Tuning a minibinder against urease subunit gamma

The target is urease subunit gamma from Blochmanniella pennsylvanica: MKLLPREKDKLLLFTAALLAEKRRNRGLKLNYPEAIALISAVILEGAREGKSVAELMDVGKNVLTRDDVMIGVPEMITNVQVEATFSDGTKLVTVHDPII

The starting design is a helical minibinder of 94 residues: GKSLVEILREYFKKFDKKTLEVFFALFFGDGDAEKVLASLSPEERERVFKDLRDFLREVGSADKVVKLFFILDDYYVDEGKTPEEAVEILRKLQ

The two are predicted to dock like this:
């Protein structure tokens, strides 16, 4: 069985997000890709729940705090861009400065 | 557009040693980030993070960031390589 490229990419993203969630729950600091993956997974799940792009831009800013991530990670993240599927089509969600 | 490998090669050629050290510390390593960041002057830190943000903006969406992690993981994380060694490995992906 062969997955489409975008299905493989989403599987990798959700796998990285699951790892990140487990690390966060243990009190470990997240690195850059872990933080990106976790924020993105929350956005993807929110789209499936019927939240709008505008709602998800706000939700994405409330996923992680500075205490959840390694020193320097907030400064590296200017935005998180996620292609999410909504009931009315696929849209790009961009969350600016998700960790203040 | 450019492939992830092309973007990596283009930007890593331009990055100085401190920028590469910060990148690999925050992308892969725990604990090393504090040492590397402490070694930077305020001016170096501002430049380093600007350069890294420009690179990551070129990489783009979250799915590409996660792919980049897995591409680099094959050649960096389990072998304890320096930033310079990691760049050399990336050249061989050509």
């Amino acid at each position: 069985m062969k997955l489409l490229p975008r299905e493989k990419d989403k599987l990798l993203l959700f796998t990285a997000a699951l790892l990140a969630e487990k690390r966060r729950n243990r009190g470990l600091k997240l690195n850059y890709p872990e933080a990106i993956a976790l924020i993105s997974a929350v956005i993807l799940e929110g789209a499936r729940e019927g939240k709008s792009v505008a709602e998800l831009m706000d939700v994405g800013k409330n996923v992680l705090t500075r205490d959840d991530v390694m020193i320097g990670v907030p400064e590296m993240i200017t935005n998180v861009q996620v292609e999410a599927t909504f009931s009315d089509g696929t849209k790009l969600v961009t969350v600016h400065d998700p960790i203040i | 557009g450019k492939s992830l490998v092309e973007i990596l090669r283009e930007y890593f050629k331009k990055f100085d040693k401190k920028t590469l050290e910060v990148f690999f510390a925050l992308f892969f390593g725990d604990g090393d980030a504090e040492k590397v960041l402490a070694s930077l002057s305020p001016e170096e830190r501002e430049r380093v993070f600007k350069d890294l943000r420009d690179f990551l903006r070129e990489v783009g969406s979250a799915d590409k960031v996660v792919k980049l992690f897995f591409i680099l993981d094959d050649y960096y994380v389990d072998e304890g390589k320096t930033p310079e060694e990691a760049v050399e490995i990336l050249r061989k992906l050509q």

The site is largely nonpolar. The binder's second, third and fourth helices gather around target Y32 and the stretch from M70 to M76, while its fifth helix lies across target L12, L13, P33 and I36 and meets a strand at Q81. The target's charged groups here include D9, K10 and E75.

All structures and outcomes here are computed, and none has been confirmed by experiment. Each variant is made from the best design so far, the working design, and compared with it. Mutations are always in the binder.

The first variant changes F to W at position 49 and F to L at position 69. F49 rests on target G72, E75 and M76, and F69 on target P33. Here's my read on the pair: probably a loss in predicted affinity. Both new residues keep those partners, but binder L26 loses target M70, and binder L52 and R53 lose target M76. The larger tryptophan may be crowding its neighbors.

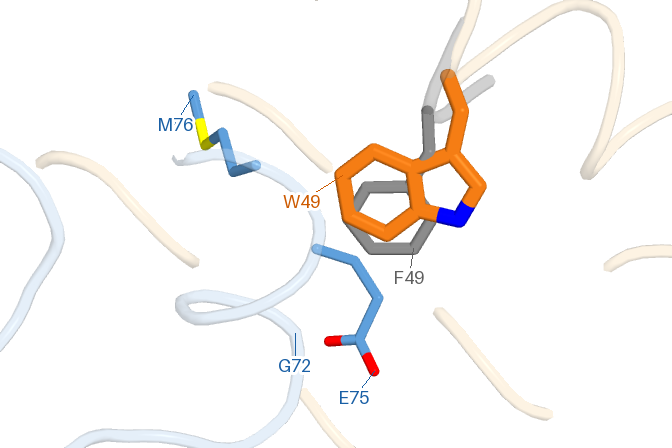
F to W at position 49, with the old side chain in gray, the new one in orange, and target G72, E75 and M76 in blue. In every panel, a dashed line is a polar contact in that particular model; the text goes by what most predictions agree on, which may be fewer bonds.

Next come F to L at position 28 and R to N at position 53. F28 grazes target N31, while R53 hydrogen-bonds to the target's E75 backbone and leans on M76 and T78. The prediction classes this variant as affinity-enhancing, and it becomes the working design. L28 still only grazes N31, but N53 bonds to the backbones of both E75 and M76. A short amide may suit these backbone groups, though either mutation could be responsible.

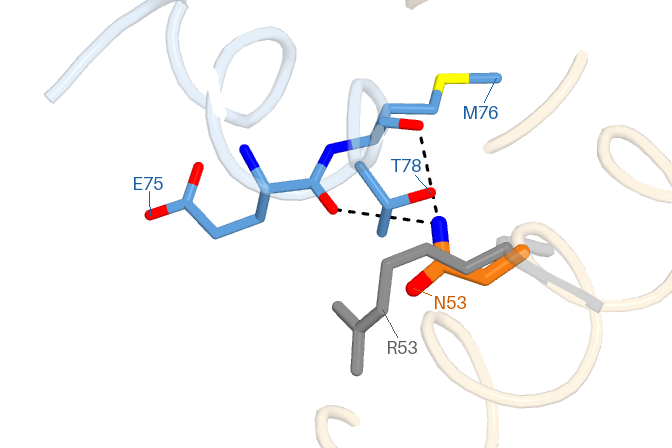
R to N at position 53, beside target E75, M76 and T78.

R to K at position 45 is paired with A to W at position 62. R45 forms a salt bridge with target E75, and A62 makes a backbone-to-backbone hydrogen bond with target Q81. Following these mutations, the binder is predicted to bind much more weakly. Both interactions disappear, and W62 lies against target D9, K10, L13, S40 and V82. Its bulk plausibly holds the binder's backbone away from the strand.

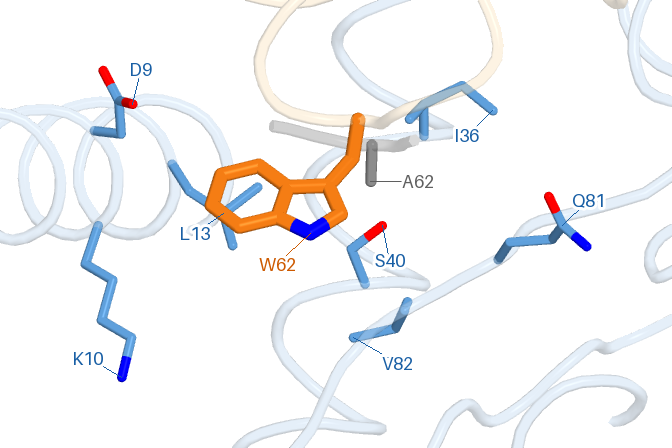
A to W at position 62, among target D9, K10, L13, S40, Q81 and V82.

Another variant takes A to G at position 25 and F to M at position 27. A25 brushes target M70, and F27 covers target Y32 and P33 while its backbone bonds to N31. My read of the prediction: probably a loss in affinity. M27 keeps N31 and Y32, but both it and binder V65 lose P33. Methionine may cover proline less well than a flat ring does, and glycine may also loosen the helix.

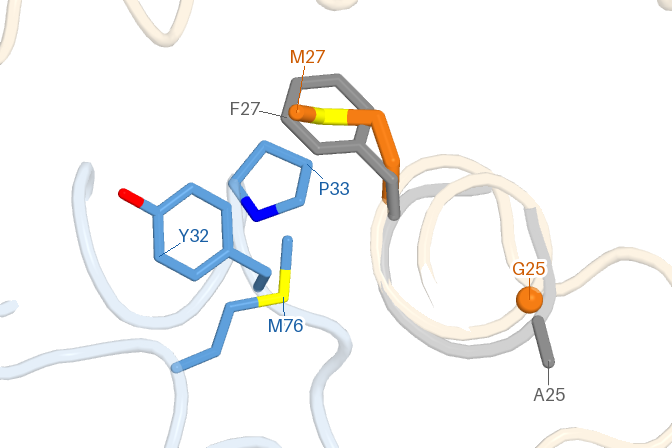
F to M at position 27 and A to G at position 25, with target Y32, P33 and M76.

Now F to Y at position 49, L to K at position 56 and S to Q at position 61 go in together. The old residues touch target G72, E75 and M76 (F49), Y32 and M76 (L56), and Q81 (S61). The computed verdict is strongly affinity-reducing. Y49 and K56 gain hydrogen bonds to the target backbone and Q61 reaches target L92, but binder R45 loses its salt bridge and N53 its bond to target M76. The new bonds may not repay the cost of burying polar groups in a greasy patch.

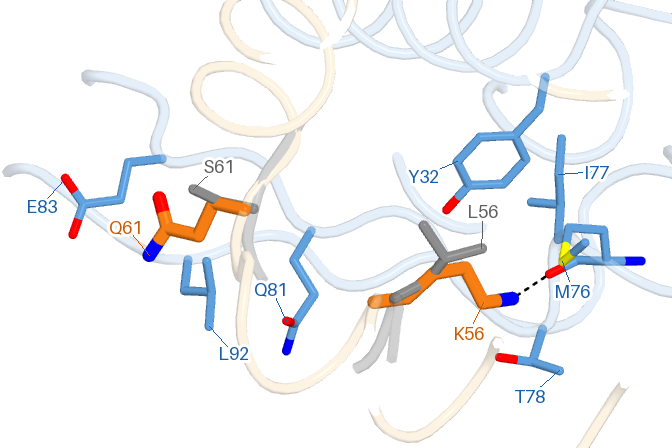
L to K at position 56 and S to Q at position 61, near target Y32, M76, Q81 and L92.

L to K at position 26 comes with S to G at position 61. L26 sits against target M70, G72 and M76 and pairs its backbone with that of Y32; S61 touches target Q81. After these changes, the binder is expected to bind far more weakly. K26 keeps the backbone pairing and bonds to target I71, but G61 nearly lets go of Q81 and the binder's R45 salt bridge breaks. Again, a charge beside M76 is a likely problem.

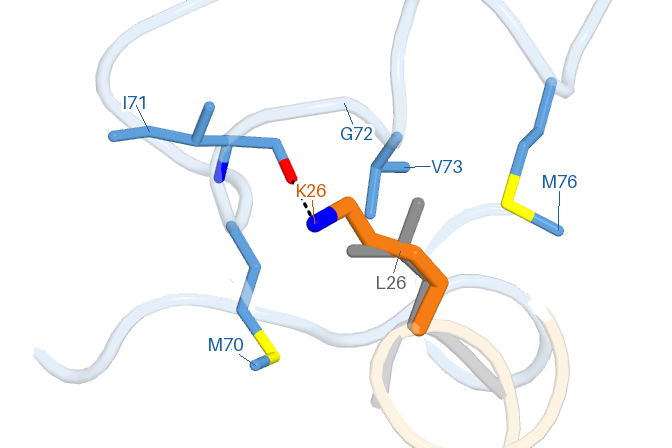
L to K at position 26, with target M70, I71, G72 and M76.

The next variant combines E to Y at position 34, N to M at position 53 and A to E at position 62. E34 skims target I71, while N53 and A62 hydrogen-bond to the target backbone. Here's my read: probably a large loss in predicted affinity. The binder has no reliable modelled placement, so contacts cannot explain the result. On chemistry alone, methionine cannot replace the amide's hydrogen bonds, and glutamate may be too large for position 62.

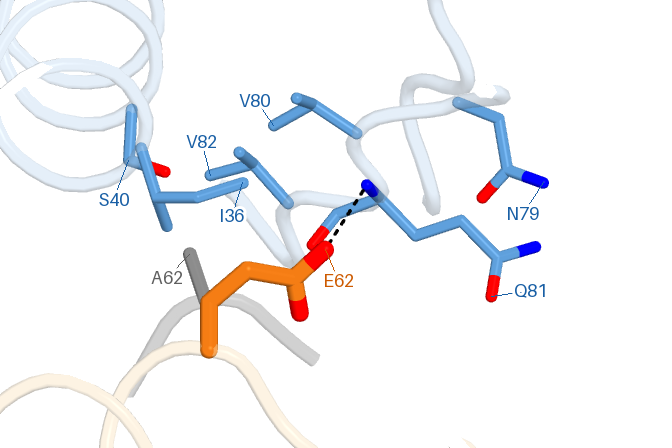
A to E at position 62, with target I36, S40, Q81 and V82.

Then come F to L at position 23 and F to W at position 70. F23 just reaches target M76, and F70 lies on target L12 and A16. This pair is classed as affinity-reducing in the prediction. W70 adds target T15 and a hydrogen bond to the L12 backbone, yet binder V66 loses L12 and binder V65 loses target P33. The bigger ring may lift the fifth helix a little.

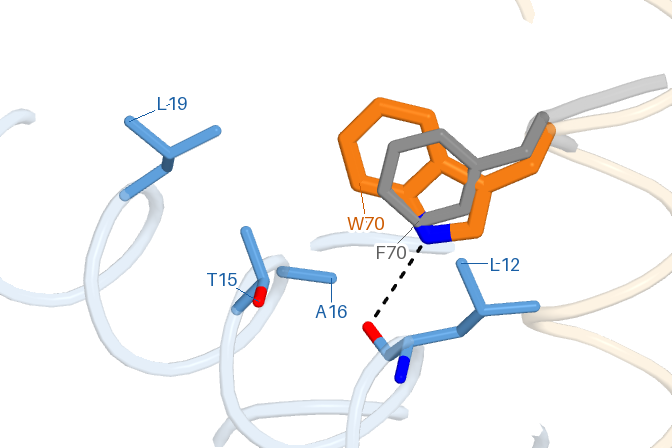
F to W at position 70, against target L12, T15, A16 and L19.

F to M at position 27 returns, now with L to D at position 37 and L to I at position 56. F27 contacts target N31, Y32 and P33, L37 touches target I71, and L56 touches target Y32 and M76. With these mutations, modelled binding is weaker. M27 retains only Y32, while D37 and I56 keep their partners. Losing P33 is common to both M27 variants, though a carboxylate against I71 could also hurt.

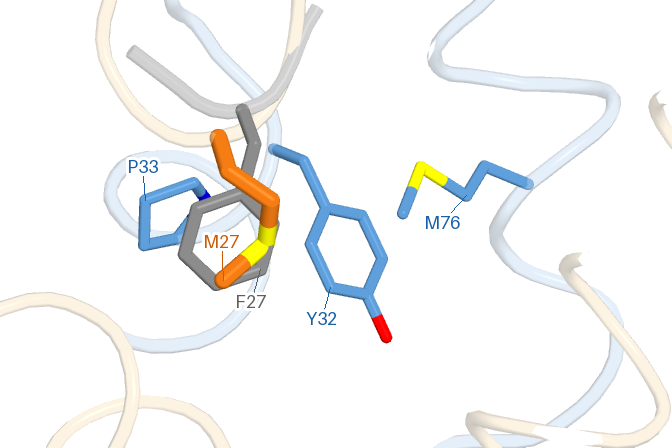
F to M at position 27, beside target Y32, P33 and M76.

Consider L to Y at position 28, L to I at position 52 and D to E at position 63. L28 and L52 make glancing contact with target N31 and M76 respectively, and D63 sits near the like-charged target D9. I read this as probably a large drop in computed affinity. E63 gains a salt bridge to target K10 and I52 settles onto M76, but binder L26, N53 and S61 lose their links to target M70, M76 and Q81 respectively. The contacts single out no culprit.

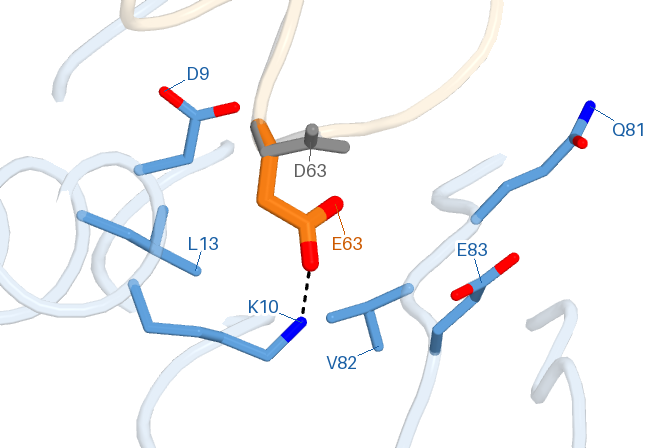
D to E at position 63, near target D9, K10 and L13.

L to M at position 56 is tried with F to Y at position 69. L56 lies against target Y32 and M76, and F69 against target P33. The predicted classification is affinity-enhancing, so both mutations join the working design. Each keeps the same partners, and binder L26 loses target M70, so the contacts don't explain the gain. Flexible methionine may fit more snugly, while tyrosine preserves a ring against the proline.

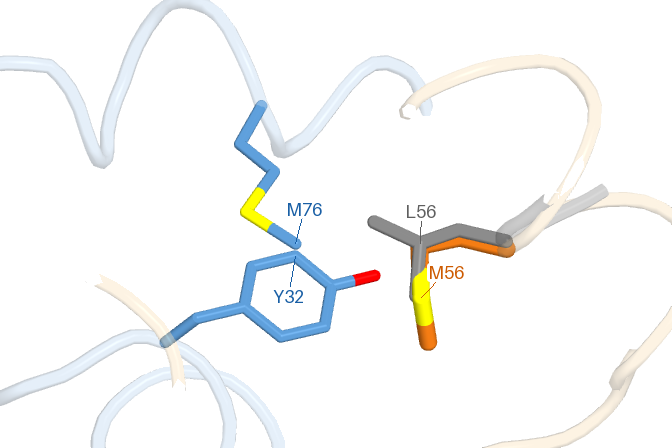
L to M at position 56, with target Y32 and M76.

The next changes are E to W at position 34, N to Y at position 53 and S to H at position 61. E34 touches target I71, N53 bonds to the target's E75 and M76 backbone, and S61 touches target Q81. Following these mutations, the binder is predicted to bind much more weakly. No dependable bound arrangement emerges. Three added rings may simply demand more room than the site offers.

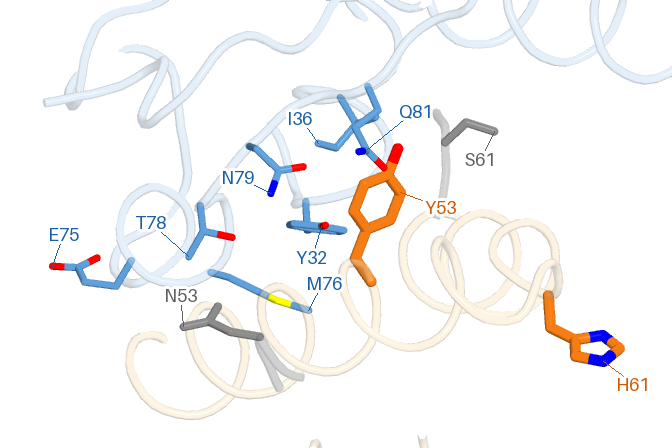
S to H at position 61 and N to Y at position 53, with the variant laid onto the earlier design's pose near target E75, M76, T78 and Q81.

Another variant makes L to K at position 52, M to L at position 56 and Y to L at position 69. L52 brushes target M76, M56 rests on target Y32 and M76, and Y69 on target P33. My read: probably a large loss in predicted affinity. Where the binder sits becomes uncertain. Leucine at 56 was tolerated earlier, so I suspect the charge near M76, the missing ring at 69, or both.

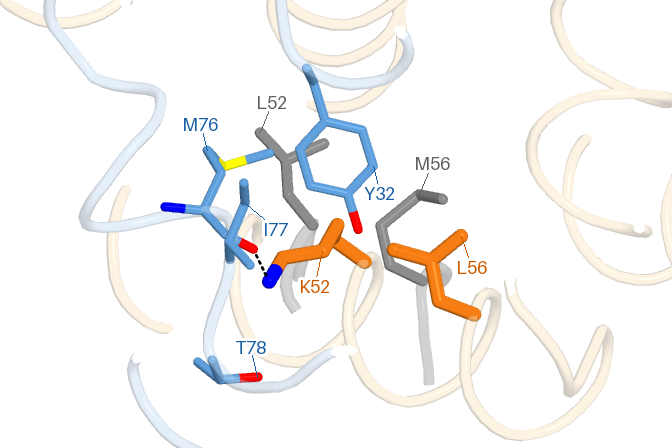
L to K at position 52 and M to L at position 56, near target Y32, M76 and T78.

A to P at position 33 is paired with N to R at position 53. A33 skims target M70 and I71, and N53 holds the target's E75 and M76 backbone and touches T78. The prediction classes this as affinity-neutral, and the working design stays. P33 fits closer against M70 and I71, while R53 bonds to E75 and leans on M76. This cautions against crediting N53 alone for the earlier gain.

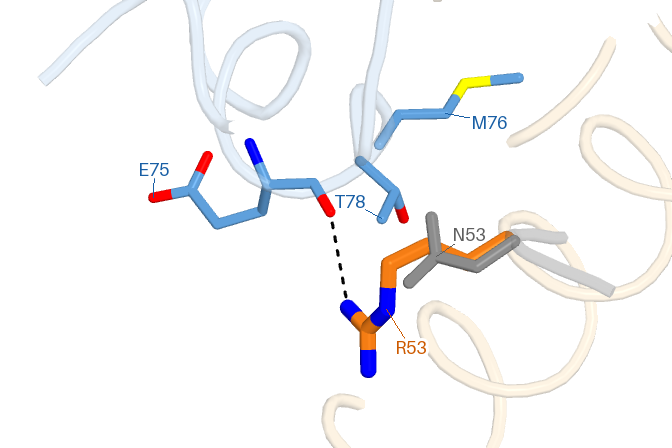
N to R at position 53, with target E75, M76 and T78.

Next are F to A at position 27, L to F at position 52 and Y to R at position 69. F27 and Y69 both touch target P33, F27 also meets target N31 and Y32, and L52 grazes target M76. After these mutations, binding is expected to be far weaker. The modelled complex is too uncertain to give contacts, but stripping both rings from around P33 is a plausible cause.

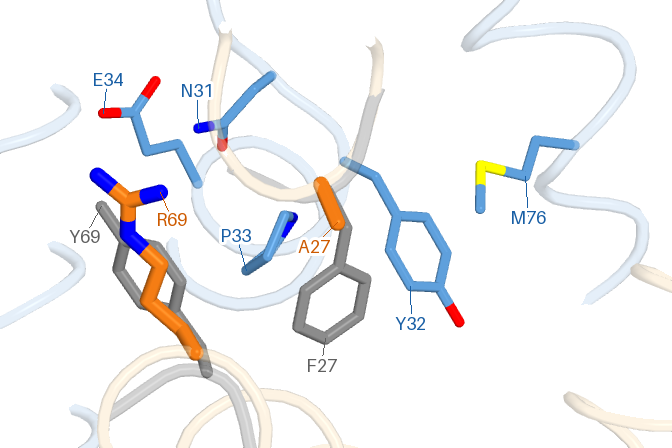
F to A at position 27 and Y to R at position 69, around target N31, Y32 and P33.

N to R at position 53 now comes with D to E at position 63. N53 bonds to the target backbone at E75 and M76, and D63 lies near target D9. Here's my read: probably no real difference in predicted affinity, so neither is kept. R53 retains the E75 backbone bond and E63 bridges to target K10, but binder R45 loses its own bridge to E75. The gain and loss may cancel.

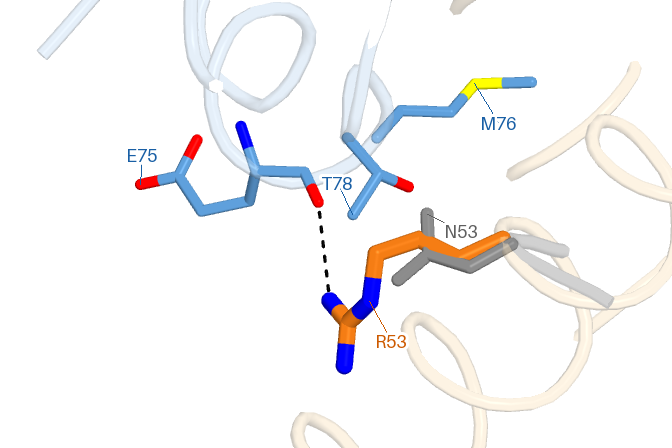
N to R at position 53, alongside target E75, M76 and T78.

D to E at position 63 appears again, with E to A at position 58 and A to I at position 86. D63 is close to target D9, while E58 and A86 have no lasting contact with the target. The computed classification is affinity-enhancing, and all three enter the working design. E63 lies along D9 and forms a salt bridge with target K10, this time with the binder's R45 bridge intact. Glutamate's extra reach probably helps, though A58 and I86, still off the interface, could contribute through the binder's fold.

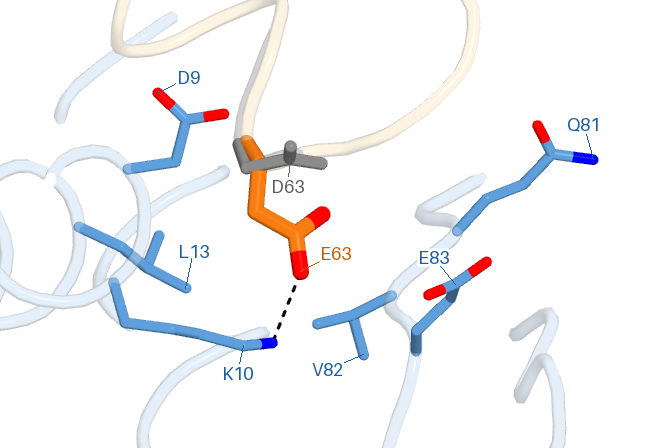
D to E at position 63, facing target D9, K10 and L13.

On this background, N to R at position 53 joins K to R at position 67. Here N53 simply rests on target T78, and K67 only just reaches target D9. Following these mutations, the binder is predicted to bind about as strongly as before, and neither is carried forward. R67 forms a salt bridge with D9, and R53 trades T78 for target M76 and the E75 backbone. The new contacts bring no evident net benefit.

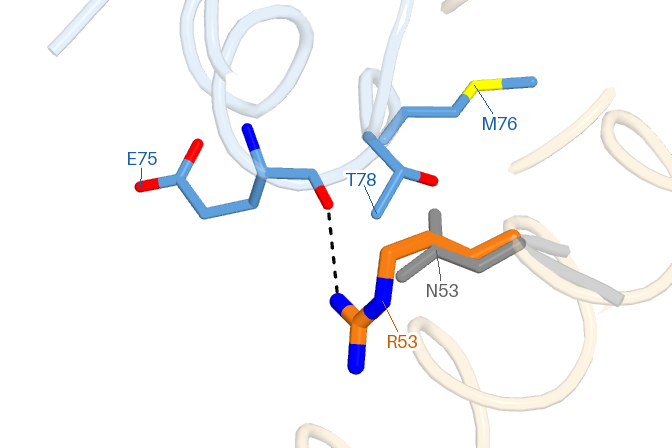
N to R at position 53, shown with target E75, M76 and T78.

K to R at position 67 is also tried with K to R at position 64. K67 brushes target D9, and K64 makes no consistent target contact. My read: probably no real change in computed affinity, so the working design stands. R67 again bridges to D9, and R64 stays off the interface. That bridge may be worth little if water competes for both charges.

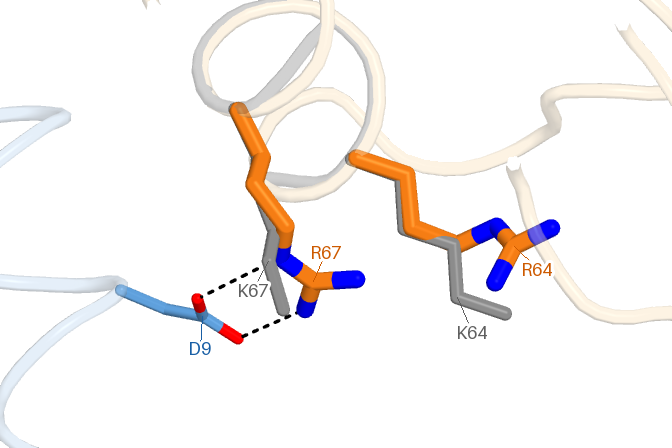
K to R at positions 67 and 64, with target D9.

The best design overall is this one: GKSLVEILREYFKKFDKKTLEVFFALFLGDGDAEKVLASLSPEERERVFKDLNDFMRAVGSAEKVVKLYFILDDYYVDEGKTPEEIVEILRKLQ

It carries L28, N53, M56, A58, E63, Y69 and I86 as its changes from the start. It is predicted to bind far better than the starting design, with a confidently modelled interface.

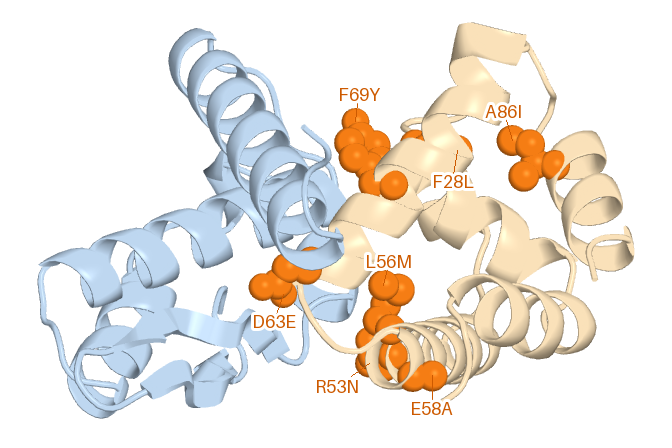
The final complex, with the target in pale blue, the binder in pale orange and the side chains that differ from the start as orange spheres.

The predictions favor a binder that covers target Y32 and M76 with nonpolar side chains, here F23, L26, F49, L52 and M56, with L37 on nearby target I71. They favor aromatic rings at binder positions 27 and 69 around target P33, and V65, V66 and F70 along the target's helices. Polar links complete the interface: the binder's backbone at 26, 27 and 62 bonds to target Y32, N31 and Q81 respectively, R45 pairs with target E75, and E63 with target K10. Position 62 appears best kept small, and position 53 accepts asparagine or arginine.

Because the mutations came in groups, the things to avoid are inferences. The predictions disfavor lysine at binder positions 26, 52 and 56, tryptophan at 49, 62 and 70, and removing the rings at 27 and 69. They tend to favor a new hydrogen bond or salt bridge only when most of the surrounding interface stays in place.